Q: A tyrosine on one helix of the target, a Fic family protein from Enterobacteriaceae, lies against two helices of an 87-residue minibinder. What do changes to that binder do?

Target: LEGKRVREPAKDIQEVRNAIRAYELMPGWHAANISDLLTAHKTLMTGLVDRPGALRGGNVGIYRGTQVIHMAPPAAQVPRLIADLLSWLEHTELHPLIASSVFHYEFEFIHPFADGNGRMGRLWQTLILSPWRQELAWLPVETLI

Starting binder: QSSAYESFLRLPNTLNDIFKKILKALDEGDDDELEELIEKMEKKIKRFIKELKDDDDDDDSYPALRAAESLLEAFELFVEIVKEENQ

The predicted pose of the binder on its target:
């Protein structure tokens, strides 16, 4: 490597590697499948967090900077809330363009993981859009990286 | 506290209806109707984004803002694809 390139921290490189891997696996995932959702989180967060692929066990806040803007639902409710959201996604009559945005909002509101919810929400938006228009699948890659 | 959230909940059905009309206009080759509907949809999404940004104290606005911005990006890419296919 030339000495002019800024070296990324090891976590930044791992984040990029994880995102690339998630995109490689995404064609095999179904958006309404909870097992695939957990596998995707594991893929994105391996090497970055203590419990990749696991729903949160504790309460969390959603922050804008240092300010808590939302207290997420109690951890005990997360499995049911996610199951309800995935069932809604499976049965909605909204066009994928609109449904993906609603899913993204609801996913962020539930905040089902201890970390990585933003990346997961954007990845799932891509997954929901891709059967309709593959060209749109590239939007979240740019924001993930 | 919930005003942006309630607005976002009602907006999806409205946008869905407009988008289905866009798809119909595209299928029928009605270029004037297509252009009008595209402008209408962009305007509604951008207005909603502006309202969310102006509501700094709404605790629920951040997730809605992120979702609305992502929707706008996806819609505008769709419009670019349509313009290329119609050349």
């Amino acid at each position: 490597l030339e000495g002019k390139r800024v070296r990324e921290p090891a976590k930044d490189i791992q984040e990029v590697r994880n995102a690339i891997r998630a995109y490689e696996l995404m064609p095999g995932w179904h958006a309404a499948n909870i097992s695939d959702l957990l596998t995707a989180h594991k893929t994105l967060m391996t090497g970055l967090v203590d419990r990749p692929g696991a729903l949160r066990g504790g309460n969390v806040g959603i922050y804008r900077g240092t300010q808590v803007i939302h207290m997420a639902p109690p951890a005990a409710q997360v499995p049911r809330l996610i199951a309800d959201l995935l069932s809604w996604l499976e049965h909605t009559e909204l066009h994928p363009l609109i449904a993906s945005s609603v899913f993204h909002y609801e996913f962020e509101f539930i905040h089902p993981f201890a970390d990585g919810n933003g990346r997961m929400g954007r990845l799932w938006q891509t997954l929901i859009l891709s059967p309709w228009r593959q060209e749109l699948a590239w939007l979240p890659v740019e924001t993930l990286i | 506290q919930s005003s942006a959230y309630e607005s976002f909940l009602r907006l999806p059905n409205t946008l869905n209806d407009i988008f289905k009309k866009i798809l119909k206009a595209l299928d029928e080759g009605d270029d004037d109707e297509l252009e009008e509907l595209i402008e209408k949809m962009e305007k509604k999404i951008k207005r909603f984004i502006k309202e969310l940004k102006d509501d700094d104290d709404d605790d629920d606005s951040y997730p809605a803002l992120r979702a609305a911005e992502s929707l706008l990006e996806a819609f505008e890419l769709f419009v670019e694809i349509v313009k290329e296919e119609n050349q």

A: All structures and binding outcomes here are computed estimates, and none has been measured. Each mutant is compared with the working design, the best so far.

Q: Binder Y62 rests on target I69, and binder I81 on target E135, both from helix 3. What about Y62Q/I81K?

A: The pair is predicted to impair binding. Q62 finds no steady partner, K81 only grazes target L136, and binder E85 loses its salt bridge to target R133. Giving up hydrophobic surface may be the cost.

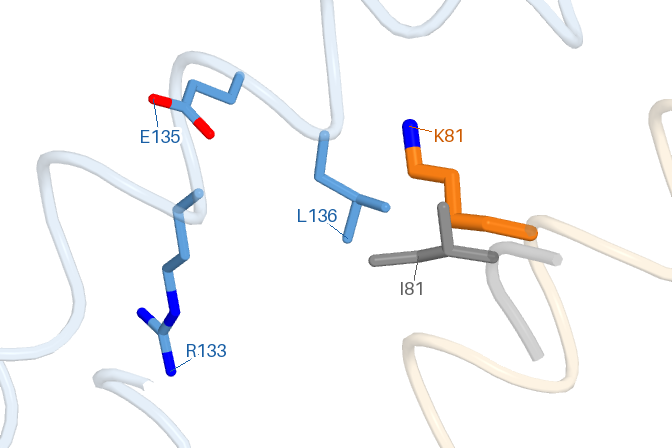
I81K near target R133, E135 and L136, with the old side chain gray, the new one orange and target residues blue. Each close-up shows one of several predicted models, with close polar atoms joined by dashes; the text follows the consensus of the predictions, so the two can differ.

Q: In helix 1, F8 meets target V102 and that tyrosine, Y105; L9 has no steady partner; and F19 meets target H95, L97 and W132. And F8Y/L9M/F19D?

A: This is computed to be strongly unfavorable, with no reliable bound arrangement. Putting aspartate in a largely hydrophobic patch is a plausible cause, though it is not isolated.

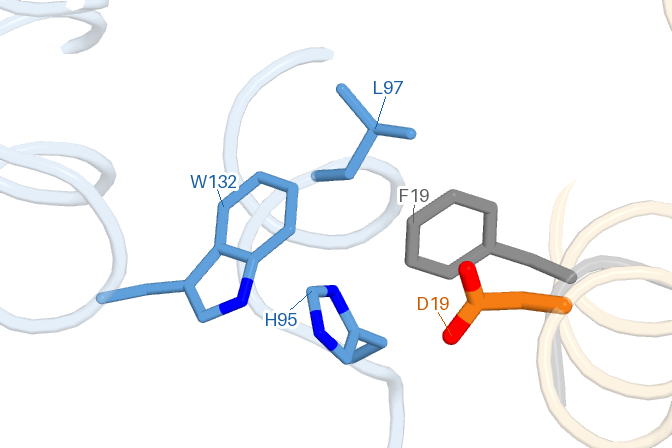
F19D, overlaid on the earlier pose, with target H95, L97 and W132.

Q: L15 and L23 brush target I98 and H95 respectively, while L71 sits against target L97 and S101. How does L15F/L23M/L71K fare?

A: It is predicted to bind far more weakly, and its placement is uncertain. Burying lysine's charge beside target L97 could be responsible.

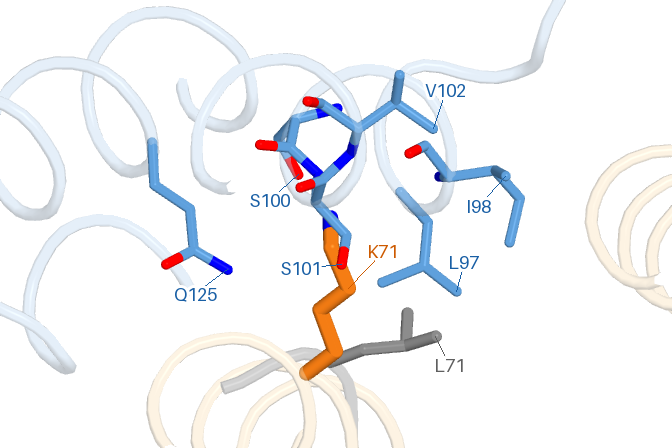
L71K, overlaid on the earlier pose, near target L97, I98 and S101.

Q: N16 touches target L94 and I98 and hydrogen-bonds to the H95 backbone; D59 touches target I69. What follows from N16M/D59L?

A: Affinity is expected to fall sharply, and no dependable complex emerges. Methionine cannot replace the amide's hydrogen bond, which may matter, but D59L could contribute too.

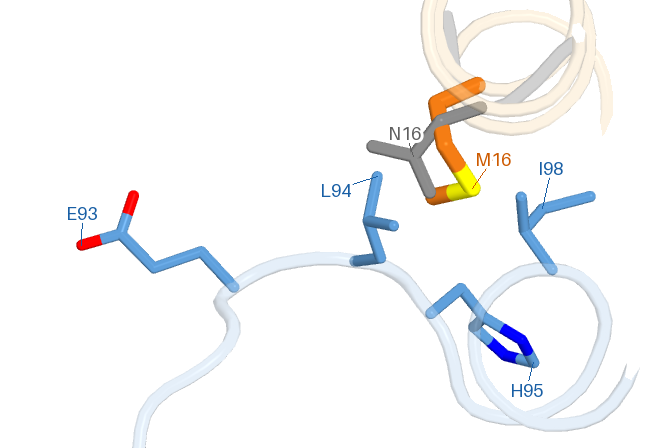
N16M, overlaid on the earlier pose, with target E93, L94, H95 and I98.

Q: E73, in helix 3, has no lasting target contact. What does E73Q do?

A: Predicted binding is essentially unchanged. Q73 just reaches target L139, so this charge seems unimportant.

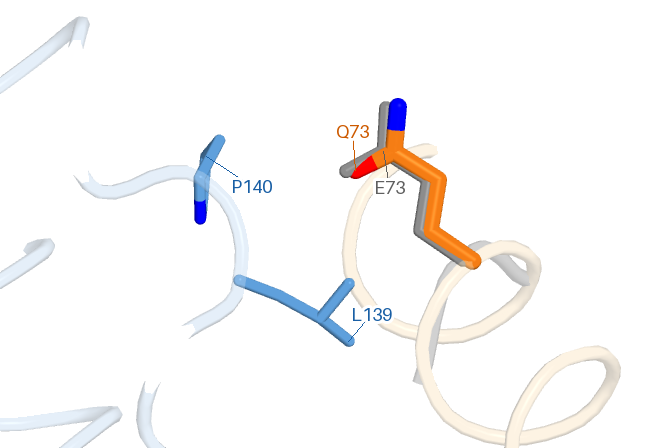
E73Q beside target L139 and P140.

Q: S61, early in helix 3, hydrogen-bonds to target R64. And S61P?

A: It is computed to be about neutral. Proline only skims R64, and binder D59 leaves target I69, suggesting that both original contacts are dispensable.

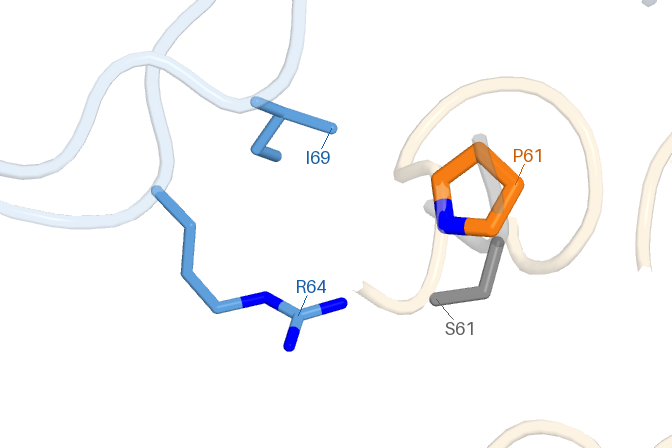
S61P beside target R64 and I69.

Q: Back to L15, at the edge of target I98, and L71, against target L97 and S101. What about L15Y/L71I?

A: This is expected to hurt greatly, leaving no trustworthy pose. Tyrosine may be too bulky, or isoleucine's branching may fit the helix poorly.

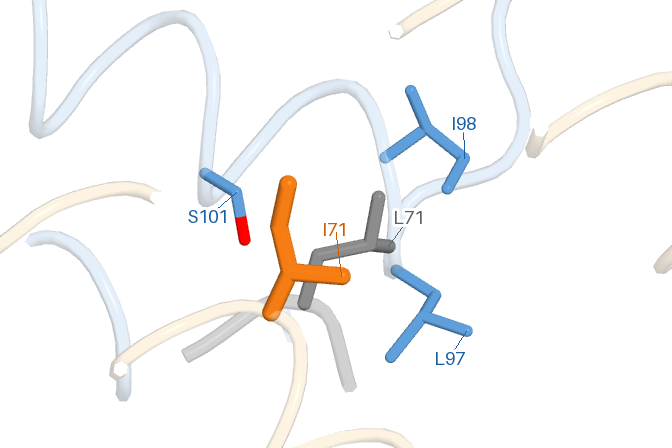
L71I, overlaid on the earlier pose, with target L97, I98 and S101.

Q: In helix 3, A64 lies against target Y105 and F78 against target W132. How about A64L/F78K?

A: Binding is predicted to be badly impaired, with no clear docking position. Leucine may crowd Y105, while lysine gives up an aromatic pairing; either could suffice.

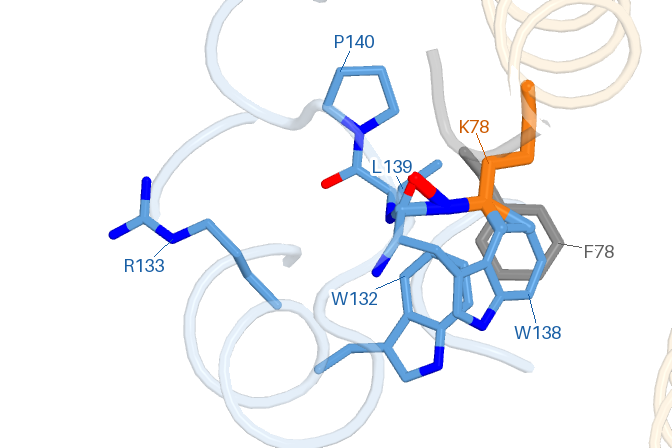
F78K, overlaid on the earlier pose, near target W132, R133 and L139.

Q: P63, near the start of helix 3, touches target Y105. What does P63F bring?

A: It is predicted to bind more tightly and becomes the working design. F63 keeps Y105 and adds target I62, H70, E108 and F109. The ring probably fills a partly aromatic pocket that proline leaves open.

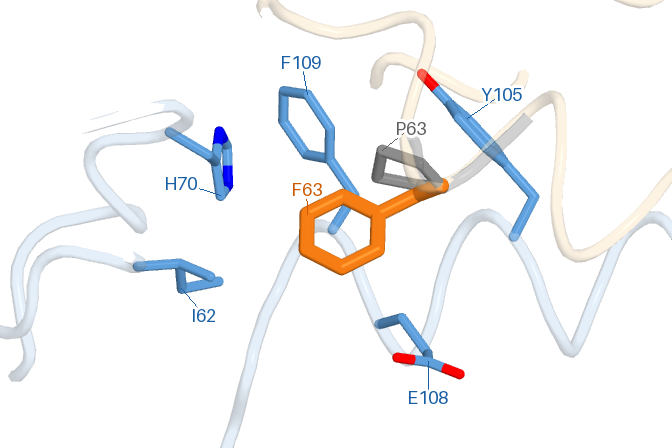
P63F among target I62, H70, Y105, E108 and F109.

Q: L9 still lacks a steady partner, and S70, in helix 3, now hydrogen-bonds to target Q125. And L9M/S70G?

A: The pair is expected to help and is carried forward. G70 bonds to Q125 through its backbone, while M9 has no steady contact here. Glycine might allow a closer approach, but the contacts do not explain the gain.

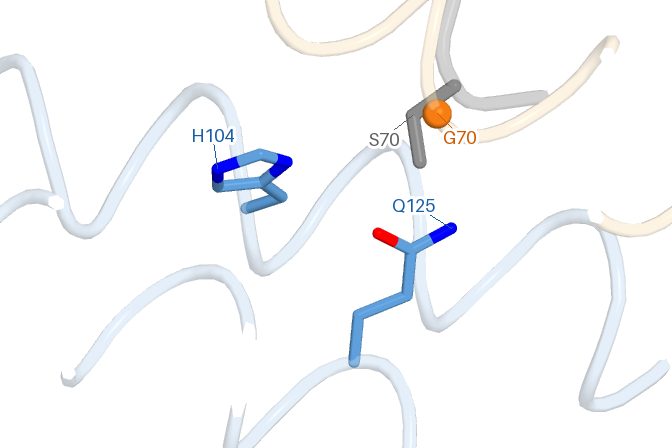
S70G beside target H104 and Q125.

Q: L23, in helix 1, lightly touches target H95. What happens with L23T?

A: It is expected to reduce affinity. T23 loses that touch, and binder F78 loses contact with target R133. Threonine may be too short to reach H95, and it suits helices less well.

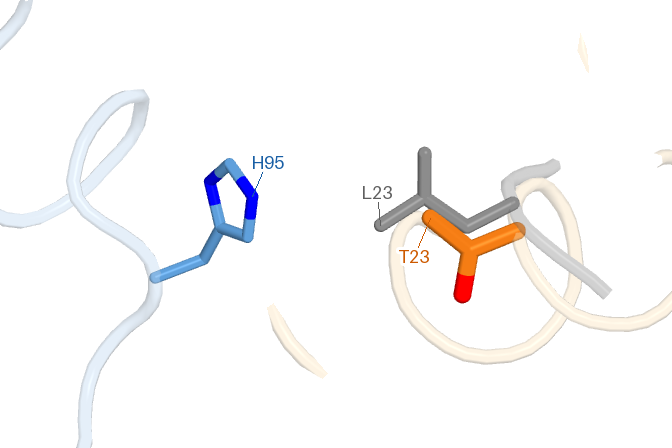
L23T beside target H95.

Q: P12 meets target V102, and D59 now touches and hydrogen-bonds to target H70. A67, in helix 3, lies against target Y105 with a backbone bond to S101. What about P12L/D59S/A67L?

A: The computed effect is highly unfavorable, and no convincing pose remains. Leucine may be too large at 67, though the other changes cloud that inference.

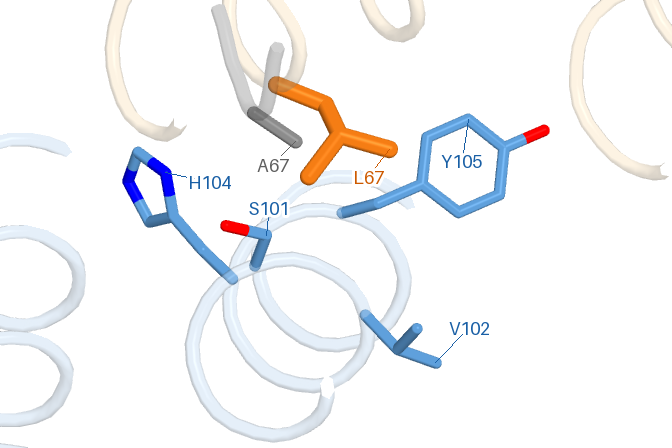
A67L with target S101, V102, H104 and Y105.

Q: L15 grazes target I98, and F63 occupies the pocket by target Y105 and F109. How does L15V/F63Y compare?

A: It is predicted to bind more weakly. Both positions keep their partners, although binder D59 loses target H70. The added hydroxyl may suit the pocket poorly, or valine may weaken helix 1.

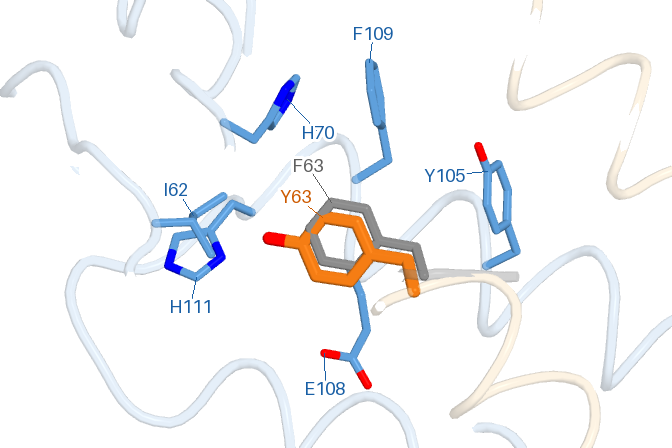
F63Y among target I62, H70, Y105, E108, F109 and H111.

Q: L23 brushes target H95, A67 contacts target S101 and Y105, and E69 has no steady partner. And L23E/A67P/E69Q?

A: Together they are predicted to improve binding, giving a new working design. E23 hydrogen-bonds to H95. P67 nestles against target S101, H104 and Y105, with backbone bonds to S101 and Q125, while Q69 stays unengaged. Binder Y62 also gains target I62. These additions apparently outweigh losing binder R66's salt bridge to target E108 and binder D59's hold on target H70.

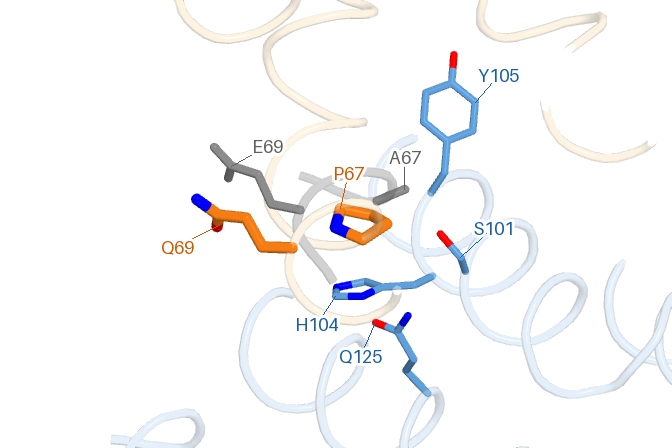
A67P and E69Q near target S101, H104, Y105 and Q125.

Q: F19 lies on target H95, L97 and W132, E23 bonds to H95, and P67 sits by target S101, H104 and Y105. What does F19I/E23R/P67Q do?

A: It is expected to reduce affinity severely, and the binder cannot be placed reliably. Losing the aromatic ring, reversing the charge or crowding position 67 could each contribute.

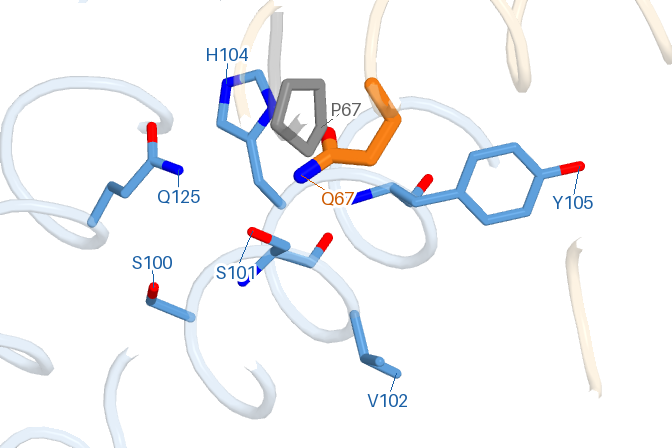
P67Q, overlaid on the earlier pose, near target S101, H104, Y105 and Q125.

Q: In helix 1, P12 touches target V102, while N16 meets target L94 and I98 and bonds to the H95 backbone. What about P12M/N16Q?

A: This is computed to be favorable and is kept. M12 spans I98 and V102; Q16 leaves I98 but retains L94 and the backbone bond. Binder D59 gains a salt bridge to target R64, while binder D60 loses a hydrogen bond to target Y105. Methionine plausibly covers more hydrophobic surface and steadies the helix, though neither change is isolated.

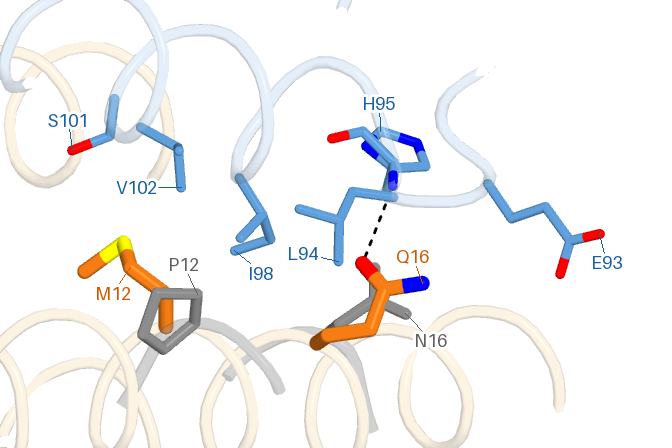
N16Q and P12M near target L94, H95, I98 and V102.

Q: Which design is best overall?

A: That last mutant, which carries L9M/P12M/N16Q/L23E/P63F/A67P/E69Q/S70G. It is predicted to bind far more tightly than the start, with a confidently modelled interface.

Final binder: QSSAYESFMRLMNTLQDIFKKIEKALDEGDDDELEELIEKMEKKIKRFIKELKDDDDDDDSYFALRPAQGLLEAFELFVEIVKEENQ

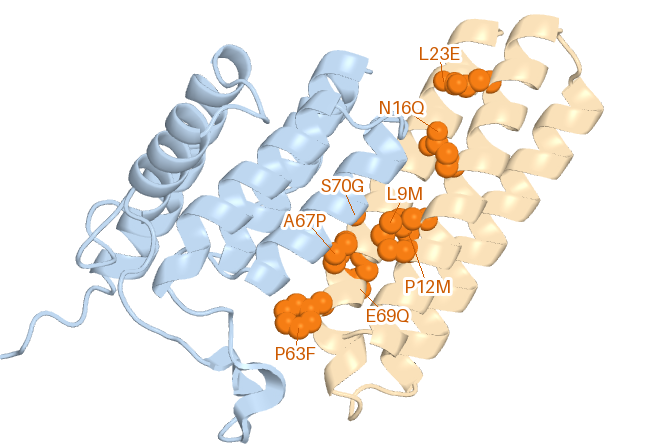
The final complex, with the target pale blue, the binder pale orange and side chains that differ from the start as orange spheres.

Q: What does this target want from a binder?

A: The predictions favor hydrophobic coverage around target Y105, with binder Y5 and F8 alongside it, compact residues at 64 and 67, and phenylalanine at 63, the only gain traced to a single change. Binder M9 and M12 cover target V102, while F19, L71 and F78 cover the patch around target L97 and W132. Beside target H95, the preference is for an amide at 16 and glutamate at 23.

The predictions disfavor threonine at 23 and, less certainly because those changes come in groups, charges at 19, 71, 78 or 81, replacing L15, and longer side chains at 64 or 67.